Side-chain edits in a minibinder against a Cytophagia lipoprotein

The target is a lipoprotein from Cytophagia, or possibly one domain of it: MNHQTHHPFLSKPGGQVSYLLFAAFFLTLFACGGEKEATQQAVPDAPVYTLVFLDKTQSVHVDKRYVNDKYRQALTDIIEQNMKNKGDKLEVYFIHENTSKARALSLTVRSERDNLEGANATDREGIETAFQLALQKEKGIYLRQLLAKLNQQNTGSSNLSTDIWASLPVIAKAGESGSEVKVYYFSDMVESVKGADRRDFHTNPPKSDAEAETDAKEDTKKLERYAIGSPQVTIVSPFEPTASSKENNPHVTHYWQTLFQELGGVSVEEL

The starting minibinder has 73 residues: MRRGLSPDEIFEIYEAFLDELEEILKIVKAISDEMSPEEQSAINKMIHAIWQAFPEAFMELLDEAEAEEEEEQ

Computed backbone of the complex, before any changes:
């Protein structure tokens, strides 16, 4: 673990939030699984398998303050919501011309509660405290690694093609695990691949929702060979709320919403 | 000279803070046979309160430090 310790910790502490805000926020982060354990300990939900696709093409400007802030917050929320129990997994892929071969990070929660069998209430409280502390350490490490990948300069790729279709076999493979699959696209979703059987929405974007639907249904025939199951899909858009429809073409989002619906009845949320 | 901490420095402080809490918990566990259930519960609650009050502050400092670092570039 590399440390940059150029400055001792003598600066301002804490920050700008009151302890009441800290307590409320952190209760959701640390105690969410433990407070209700007084009932029978249920078998944990199926492991969560999170796929994060970070668009590293020139059209997505993560160096811009608004986008970077939005993306950092979304990655923080993803860790807090999805990385809660041993076996929960998160992988990062870069979107560019070689998306399916661009796995940049693989994380798996290792923290596990000690055996609760025969534990009285005080012992269970101590076991839960130890687990939550270990989990918090893992999540901090994960967040640091995710933010490094978010801010990593795009080197070694052309940035000229955006192959988002290539994410589909990655999603299908994750679905084979039996986990609950959650997919997050940090991208403008502008598919841009040369070829007669591909889409180049940079040069020929859909002009209406009807056109987007027609295109998506046509492309489903080519892509249904990927058994993606029913993942949760979220698009984290790189646009300010004031972006024009020329910058942020809503028909591109409609294309993907239709495509995922056709492939598996999957709804797509856009943030 | 910077007025605030870099993002890496804030992560290091947060990691060190959690390491110290772990060491405290290990010590408590090692002597738990010599403690009443009430004493053990009080320490667990204290650890919960300490970390509930602290880590959001580090996340806010991280957000501020990352914003400052990007503006400087």
């Amino acid at each position: 673990m590399n440390h940059q310790t150029h400055h001792p910790f003598l600066s301002k502490p804490g920050g700008q939030v009151s302890y009441l805000l800290f307590a409320a926020f952190f209760l959701t982060l640390f105690a969410c699984g433990g407070e209700k354990e007084a009932t029978q300990q249920a078998v944990p939900d199926a492991p969560v398998y999170t796929l994060v696709f970070l668009d590293k093409t020139q059209s997505v400007h993560v160096d811009k303050r608004y986008v970077n802030d939005k993306y950092r917050q979304a990655l923080t929320d993803i860790i807090e919501q999805n990385m809660k129990n041993k076996g929960d997994k998160l992988e990062v892929y870069f979107i560019h011309e070689n998306t399916s071969k661009a796995r940049a990070l693989s994380l798996t929660v290792r923290s596990e509660r000690d055996n609760l069998e025969g534990a009285n209430a005080t012992d269970r409280e101590g076991i839960e405290t130890a687990f939550q502390l270990a989990l918090q350490k893992e999540k901090g490490i994960y967040l640091r690694q995710l933010l490094a990948k978010l801010n990593q300069q795009n080197t070694g790729s052309s940035n000229l093609s955006t192959d988002i279709w290539a994410s589909l076999p990655v999603i299908a493979k994750a679905g084979e695990s039996g986990s609950e699959v959650k997919v997050y696209y940090f991208s403008d979703m502008v598919e841009s691949v040369k070829g007669a059987d591909r889409r180049d929405f940079h040069t020929n974007p859909p002009k209406s929702d009807a056109e987007a639907e027609t295109d998506a249904k046509e492309d489903t025939k080519k892509l249904e060979r990927y058994a993606i199951g029913s993942p949760q899909v979220t698009i984290v858009s790189p646009f300010e709320p004031t972006a024009s429809s020329k910058e942020n073409n809503p028909h591109v989002t409609h294309y993907w919403q239709t495509l995922f619906q056709e492939l598996g009845g999957v709804s797509v949320e856009e943030l | 000279m910077r007025r605030g901490l870099s993002p890496d420095e804030i992560f290091e402080i947060y990691e060190a803070f959690l390491d110290e809490l772990e060491e405290i918990l290990k010590i408590v566990k090692a002597i738990s046979d010599e403690m009443s259930p009430e004493e053990q519960s009080a320490i667990n609650k204290m650890i919960h309160a300490i970390w509930q009050a602290f880590p959001e502050a580090f996340m806010e400092l991280l957000d501020e430090a990352e914003a400052e670092e990007e503006e400087e570039q």

The site is largely helical. The binder's first helix lays Phe11, Leu18, Leu21 and Leu25 along the target between Thr129 and Leu147, while its acidic side chains pair with target Lys137 and Arg144. The second helix runs from target Thr122 and Glu125 to target Arg72. All structures here come from a model, and all effects on binding are predicted from them rather than measured. Each candidate is made from, and compared with, the best design so far, called the reference.

1. E66M is predicted to improve binding and is kept. Binder Glu66, late in the second helix, lies against target Arg72 and forms a salt bridge with it. Methionine retains the packing without the charge, which suggests that nonpolar contact with the arginine is enough here. The binder also moves, and its His48 loses both a hydrogen bond and packing with target Thr129, so the contacts do not fully explain the gain.

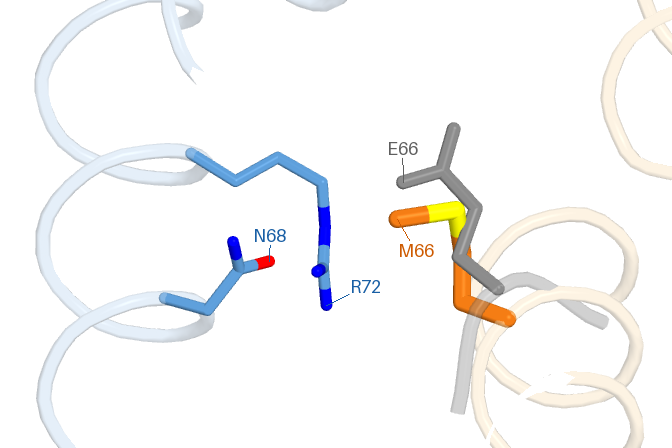
E66M beside target Asn68 and Arg72, with the old side chain in gray, the new one in orange and target residues in blue. Each close-up shows one of several predicted models, with close polar atoms joined by dashes; the text goes by what most predictions agree on, which may be fewer bonds.

2. F11Y underperforms in silico by a wide margin and is discarded. Binder Phe11, in the first helix, rests against target Leu143, Arg144 and Leu147. Tyrosine adds only a hydroxyl, which may be costly to bury among the leucines. The model cannot place this candidate reliably, so its new contacts are unknown.

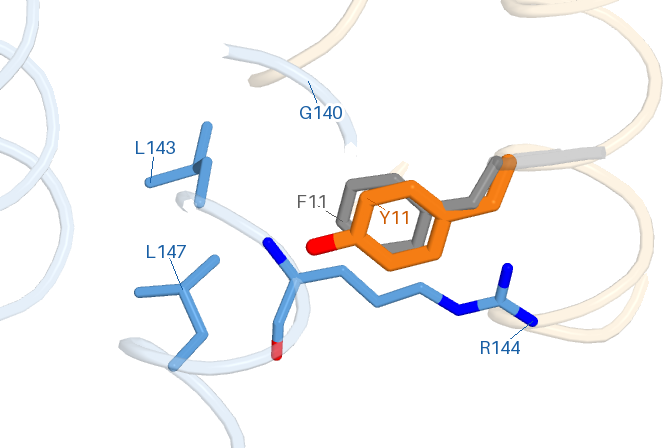
F11Y with target Gly140, Leu143, Arg144 and Leu147.

3. With M46Q, the score is essentially unchanged and the reference stands. Binder Met46, in the second helix, has no consistent partner on the target, and glutamine only grazes target Phe30 in a shifted pose. Little seems to be lost or gained.

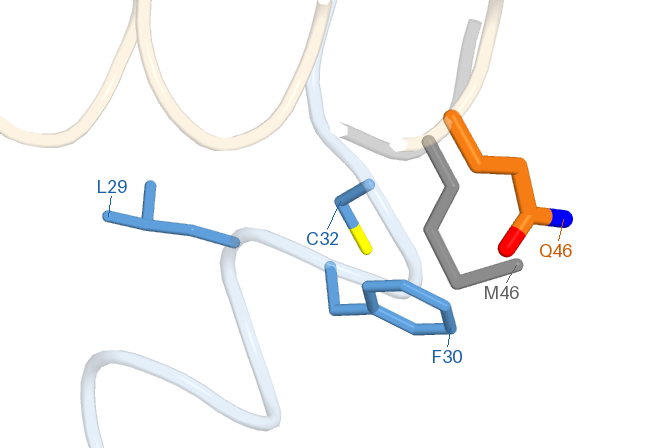
M46Q with target Leu29, Phe30 and Cys32.

4. E15D is predicted to leave binding about the same and is not retained. In the reference, Glu15 of the binder's first helix only brushes target Ile141 and Arg144. The shorter aspartate keeps the charge but makes no lasting contact as the pose shifts, and such marginal contacts are apparently dispensable.

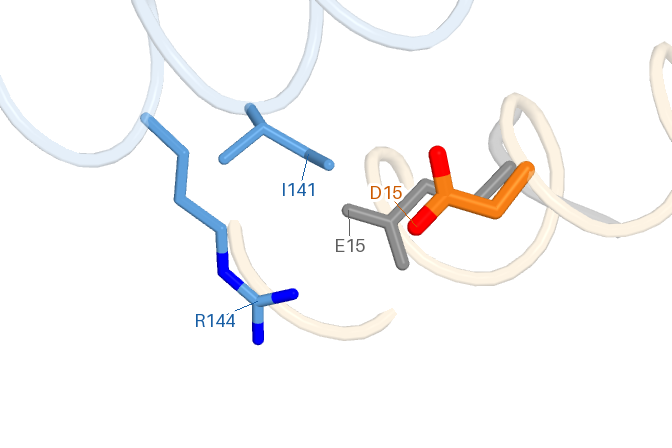
E15D with target Ile141 and Arg144.

5. Q40R+A67R outperforms the reference in silico and replaces it. Early in the second helix, binder Arg40 lies against target Thr122 as glutamine did. Near the far end, binder Ala67 scarcely reaches target Arg65, whereas arginine packs against it despite their like charges. The added packing may outweigh the repulsion, but the pose changes and neither edit is tested alone.

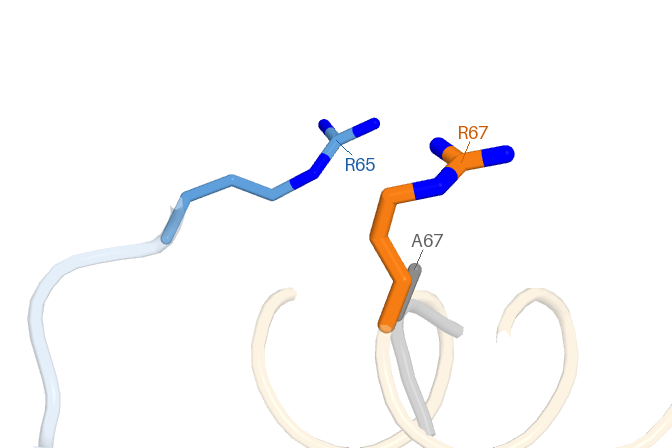
A67R beside target Arg65.

6. S41R+M66Q is far inferior by the score, and both edits are dropped. On the second helix, binder Ser41 hydrogen-bonds to target Glu125; arginine bonds to target Thr122 instead and lies against both. Binder Gln66 still meets target Arg72, though with a more polar side chain than methionine. The loss could reflect the bulk replacing a compact hydrogen bond, the polarity at position 66 or the accompanying shift in pose.

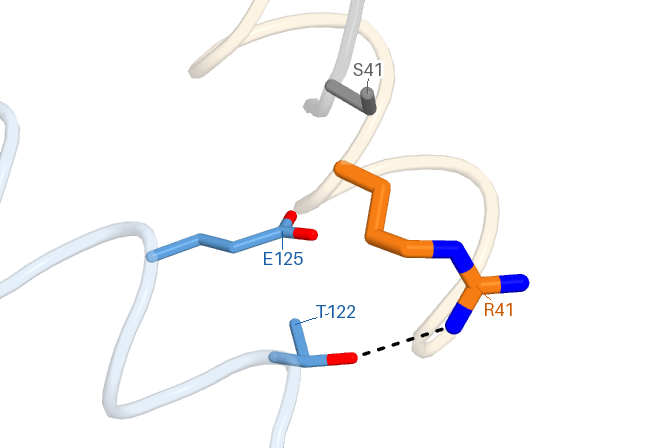
S41R with target Thr122 and Glu125.

7. For E70L, the prediction is improved binding, and this candidate becomes the reference. Binder Glu70, near the end of the second helix, hydrogen-bonds to target Asn68. In an adjusted pose, leucine packs against that asparagine and against Asp63 in a target loop. A neutral side chain plausibly sits beside the aspartate more comfortably than another acid does.

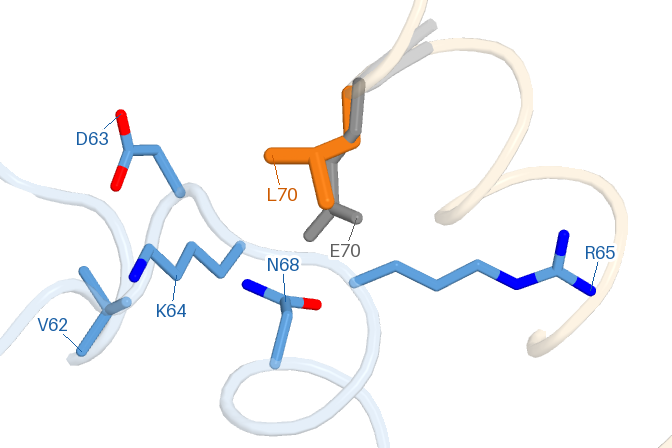
E70L with target Val62, Asp63, Lys64, Arg65 and Asn68.

8. F54A+L61D performs on a par with the reference in silico and is set aside. Both edits lie in the second helix. Trimming binder Phe54 removes its contact with target Phe22, while binder position 61 has no stable partner as either leucine or aspartate. The pose shifts, and the aromatic contact appears unimportant unless the two edits offset each other.

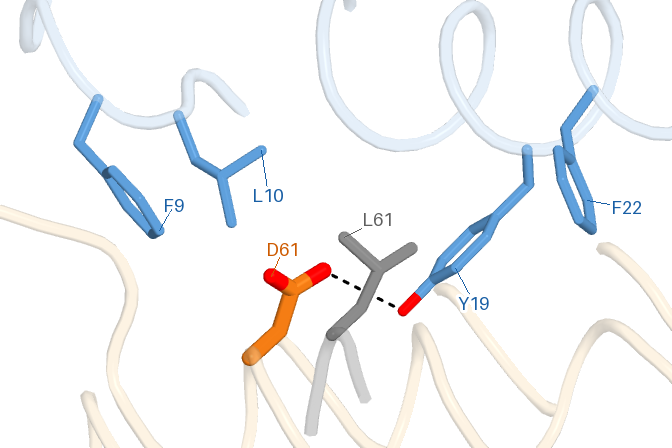
L61D with target Phe9, Leu10, Tyr19 and Phe22.

9. I47Q+A49L is predicted to impair binding, so the reference remains. Binder Ile47, in the second helix, packs against target Thr129, which glutamine hardly reaches. Nearby, binder Ala49 makes glancing contact with target Gly34, and leucine finds no regular partner. Loss of the branched, nonpolar isoleucine is a likely cause, although the pair does not isolate it.

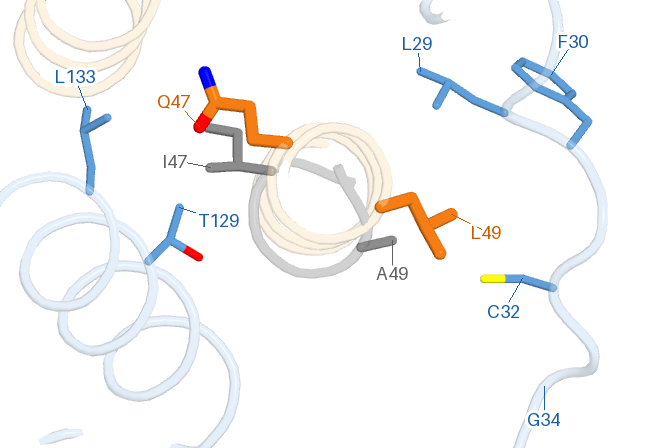
I47Q+A49L with target Leu29, Phe30, Cys32, Gly34, Thr129 and Leu133.

10. By the score, P55K is superior, and it is carried forward. Binder Pro55, within the second helix, only skims target Gln136. Lysine forms a salt bridge with target Glu80, although it also approaches the like charge of target Lys139. As the binder resettles, its Phe11 gains contact with target Gly140, and its His48 recovers the hydrogen bond and packing with target Thr129. The new charge pair and the removal of a helix-distorting proline may both contribute.

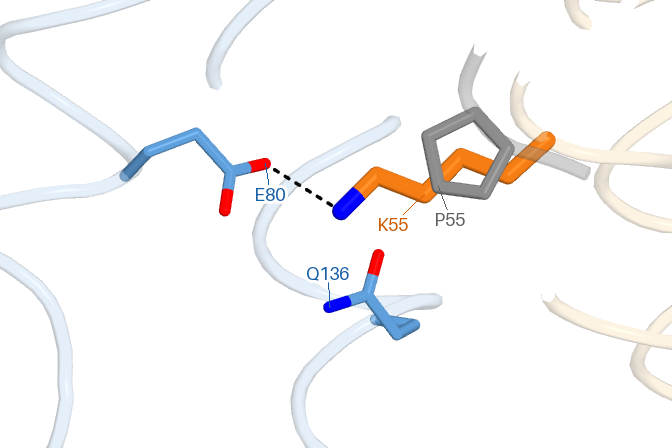
P55K with target Glu80 and Gln136.

11. E39Q makes no appreciable difference to predicted binding and is not adopted. Neither side chain at this position in the binder's second helix engages the target consistently, so removing the charge probably matters little to the interface.

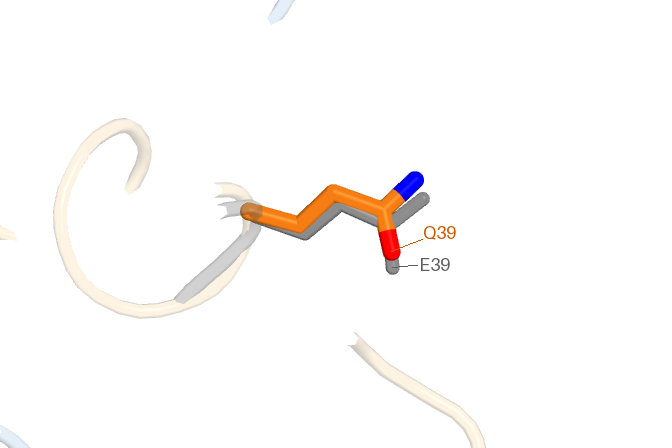
E39Q, with no target residue near enough to be drawn.

12. Y14G+E22M outperforms the reference in silico, and both first-helix edits are kept. Glycine gives up the hydrogen bond from binder Tyr14 to target Gln136. At binder position 22, methionine keeps the contact with target Leu133 but exchanges glutamate's salt bridge and packing with target Lys137 for contact with target Ala134. In the altered pose, binder Glu15 lies against Lys137, and binder Trp51 leaves target Gln132 and hydrogen-bonds to Gln136. Methionine may suit this nonpolar patch while other residues take up the vacated partners, but neither edit can be credited separately.

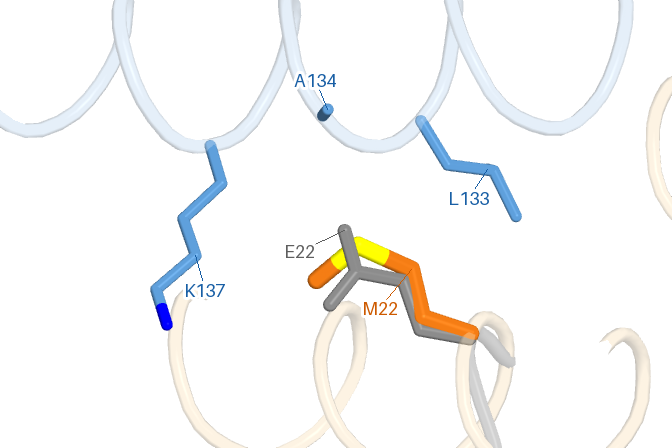
E22M with target Leu133, Ala134 and Lys137.

13. A42E+M46Q scores about level with the reference, which is retained. In the second helix, binder position 42 has no persistent contact as alanine or glutamate. Binder Met46 now rests against target Phe30, and glutamine loses that contact without evident cost to the pair.

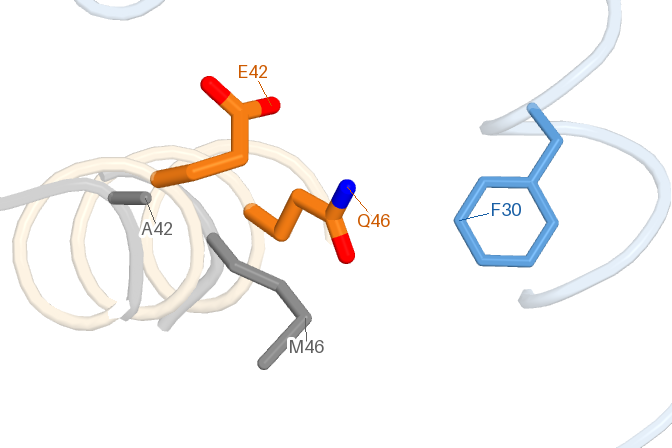
A42E+M46Q with target Phe30.

14. M46Q alone is neutral in silico and is not kept. The contact between binder Met46 and target Phe30 again disappears. This suggests that it contributes little, and that A42E was not masking a substantial penalty in the previous candidate.

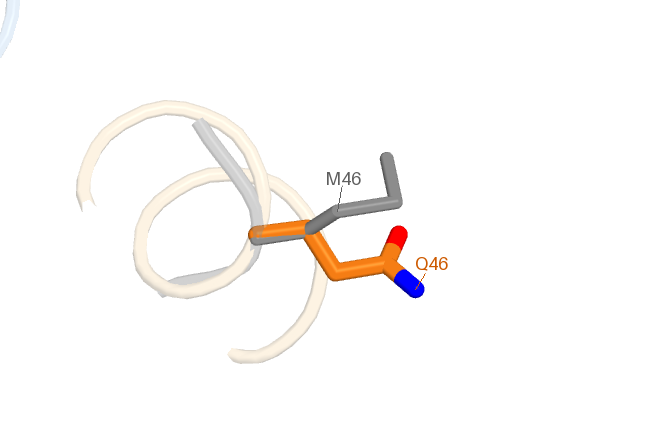
M46Q, with no target residue close enough to appear.

The best design is candidate 12, which carries Y14G+E22M+Q40R+P55K+E66M+A67R+E70L. It is far superior to the start by the score, and its interface is predicted with confidence.

Its sequence is: MRRGLSPDEIFEIGEAFLDELMEILKIVKAISDEMSPEERSAINKMIHAIWQAFKEAFMELLDEAMREELEEQ

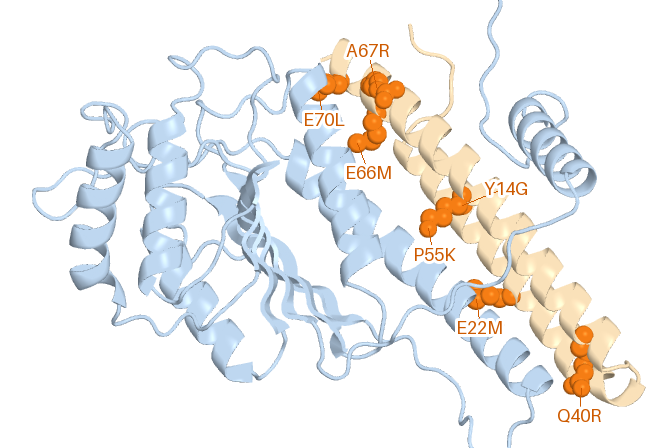
The whole final complex, with the target in pale blue, the binder in pale orange and the side chains that differ from the start as orange spheres.

On the binder's first helix, the predictions favor a nonpolar face bordered by acids. Binder Phe11 meets target Leu143 and Arg144, and binder Leu18, Leu21, Met22 and Leu25 gather around target Leu133. Alongside them, binder Asp8 and Glu12 pair with target Arg144, and binder Glu15 and Asp19 with target Lys137. Most of these positions are never edited, so their roles rest on modelled contacts alone.

On the second helix, the favored design keeps Ser41 for a hydrogen bond to target Glu125, nonpolar Ile47 against target Leu133, and Trp51 bonded to target Gln136. The clearest evidence, from single edits, supports lysine at binder position 55 facing target Glu80, methionine at 66 against target Arg72 and Leu147, and leucine at 70 against target Asp63 and Asn68. Binder Arg40 and Arg67 finish in salt bridges with target Asp123 and Asp69, respectively, but are supported only as a pair, as are binder Gly14 and Met22.

Binder positions 39, 42, 46, 54 and 61 tolerate the substitutions tried. The predictions argue against a hydroxyl on binder Phe11 and, less certainly because those edits come in pairs, against a bulky arginine at 41 or a polar glutamine in place of the nonpolar side chains at 47 and 66.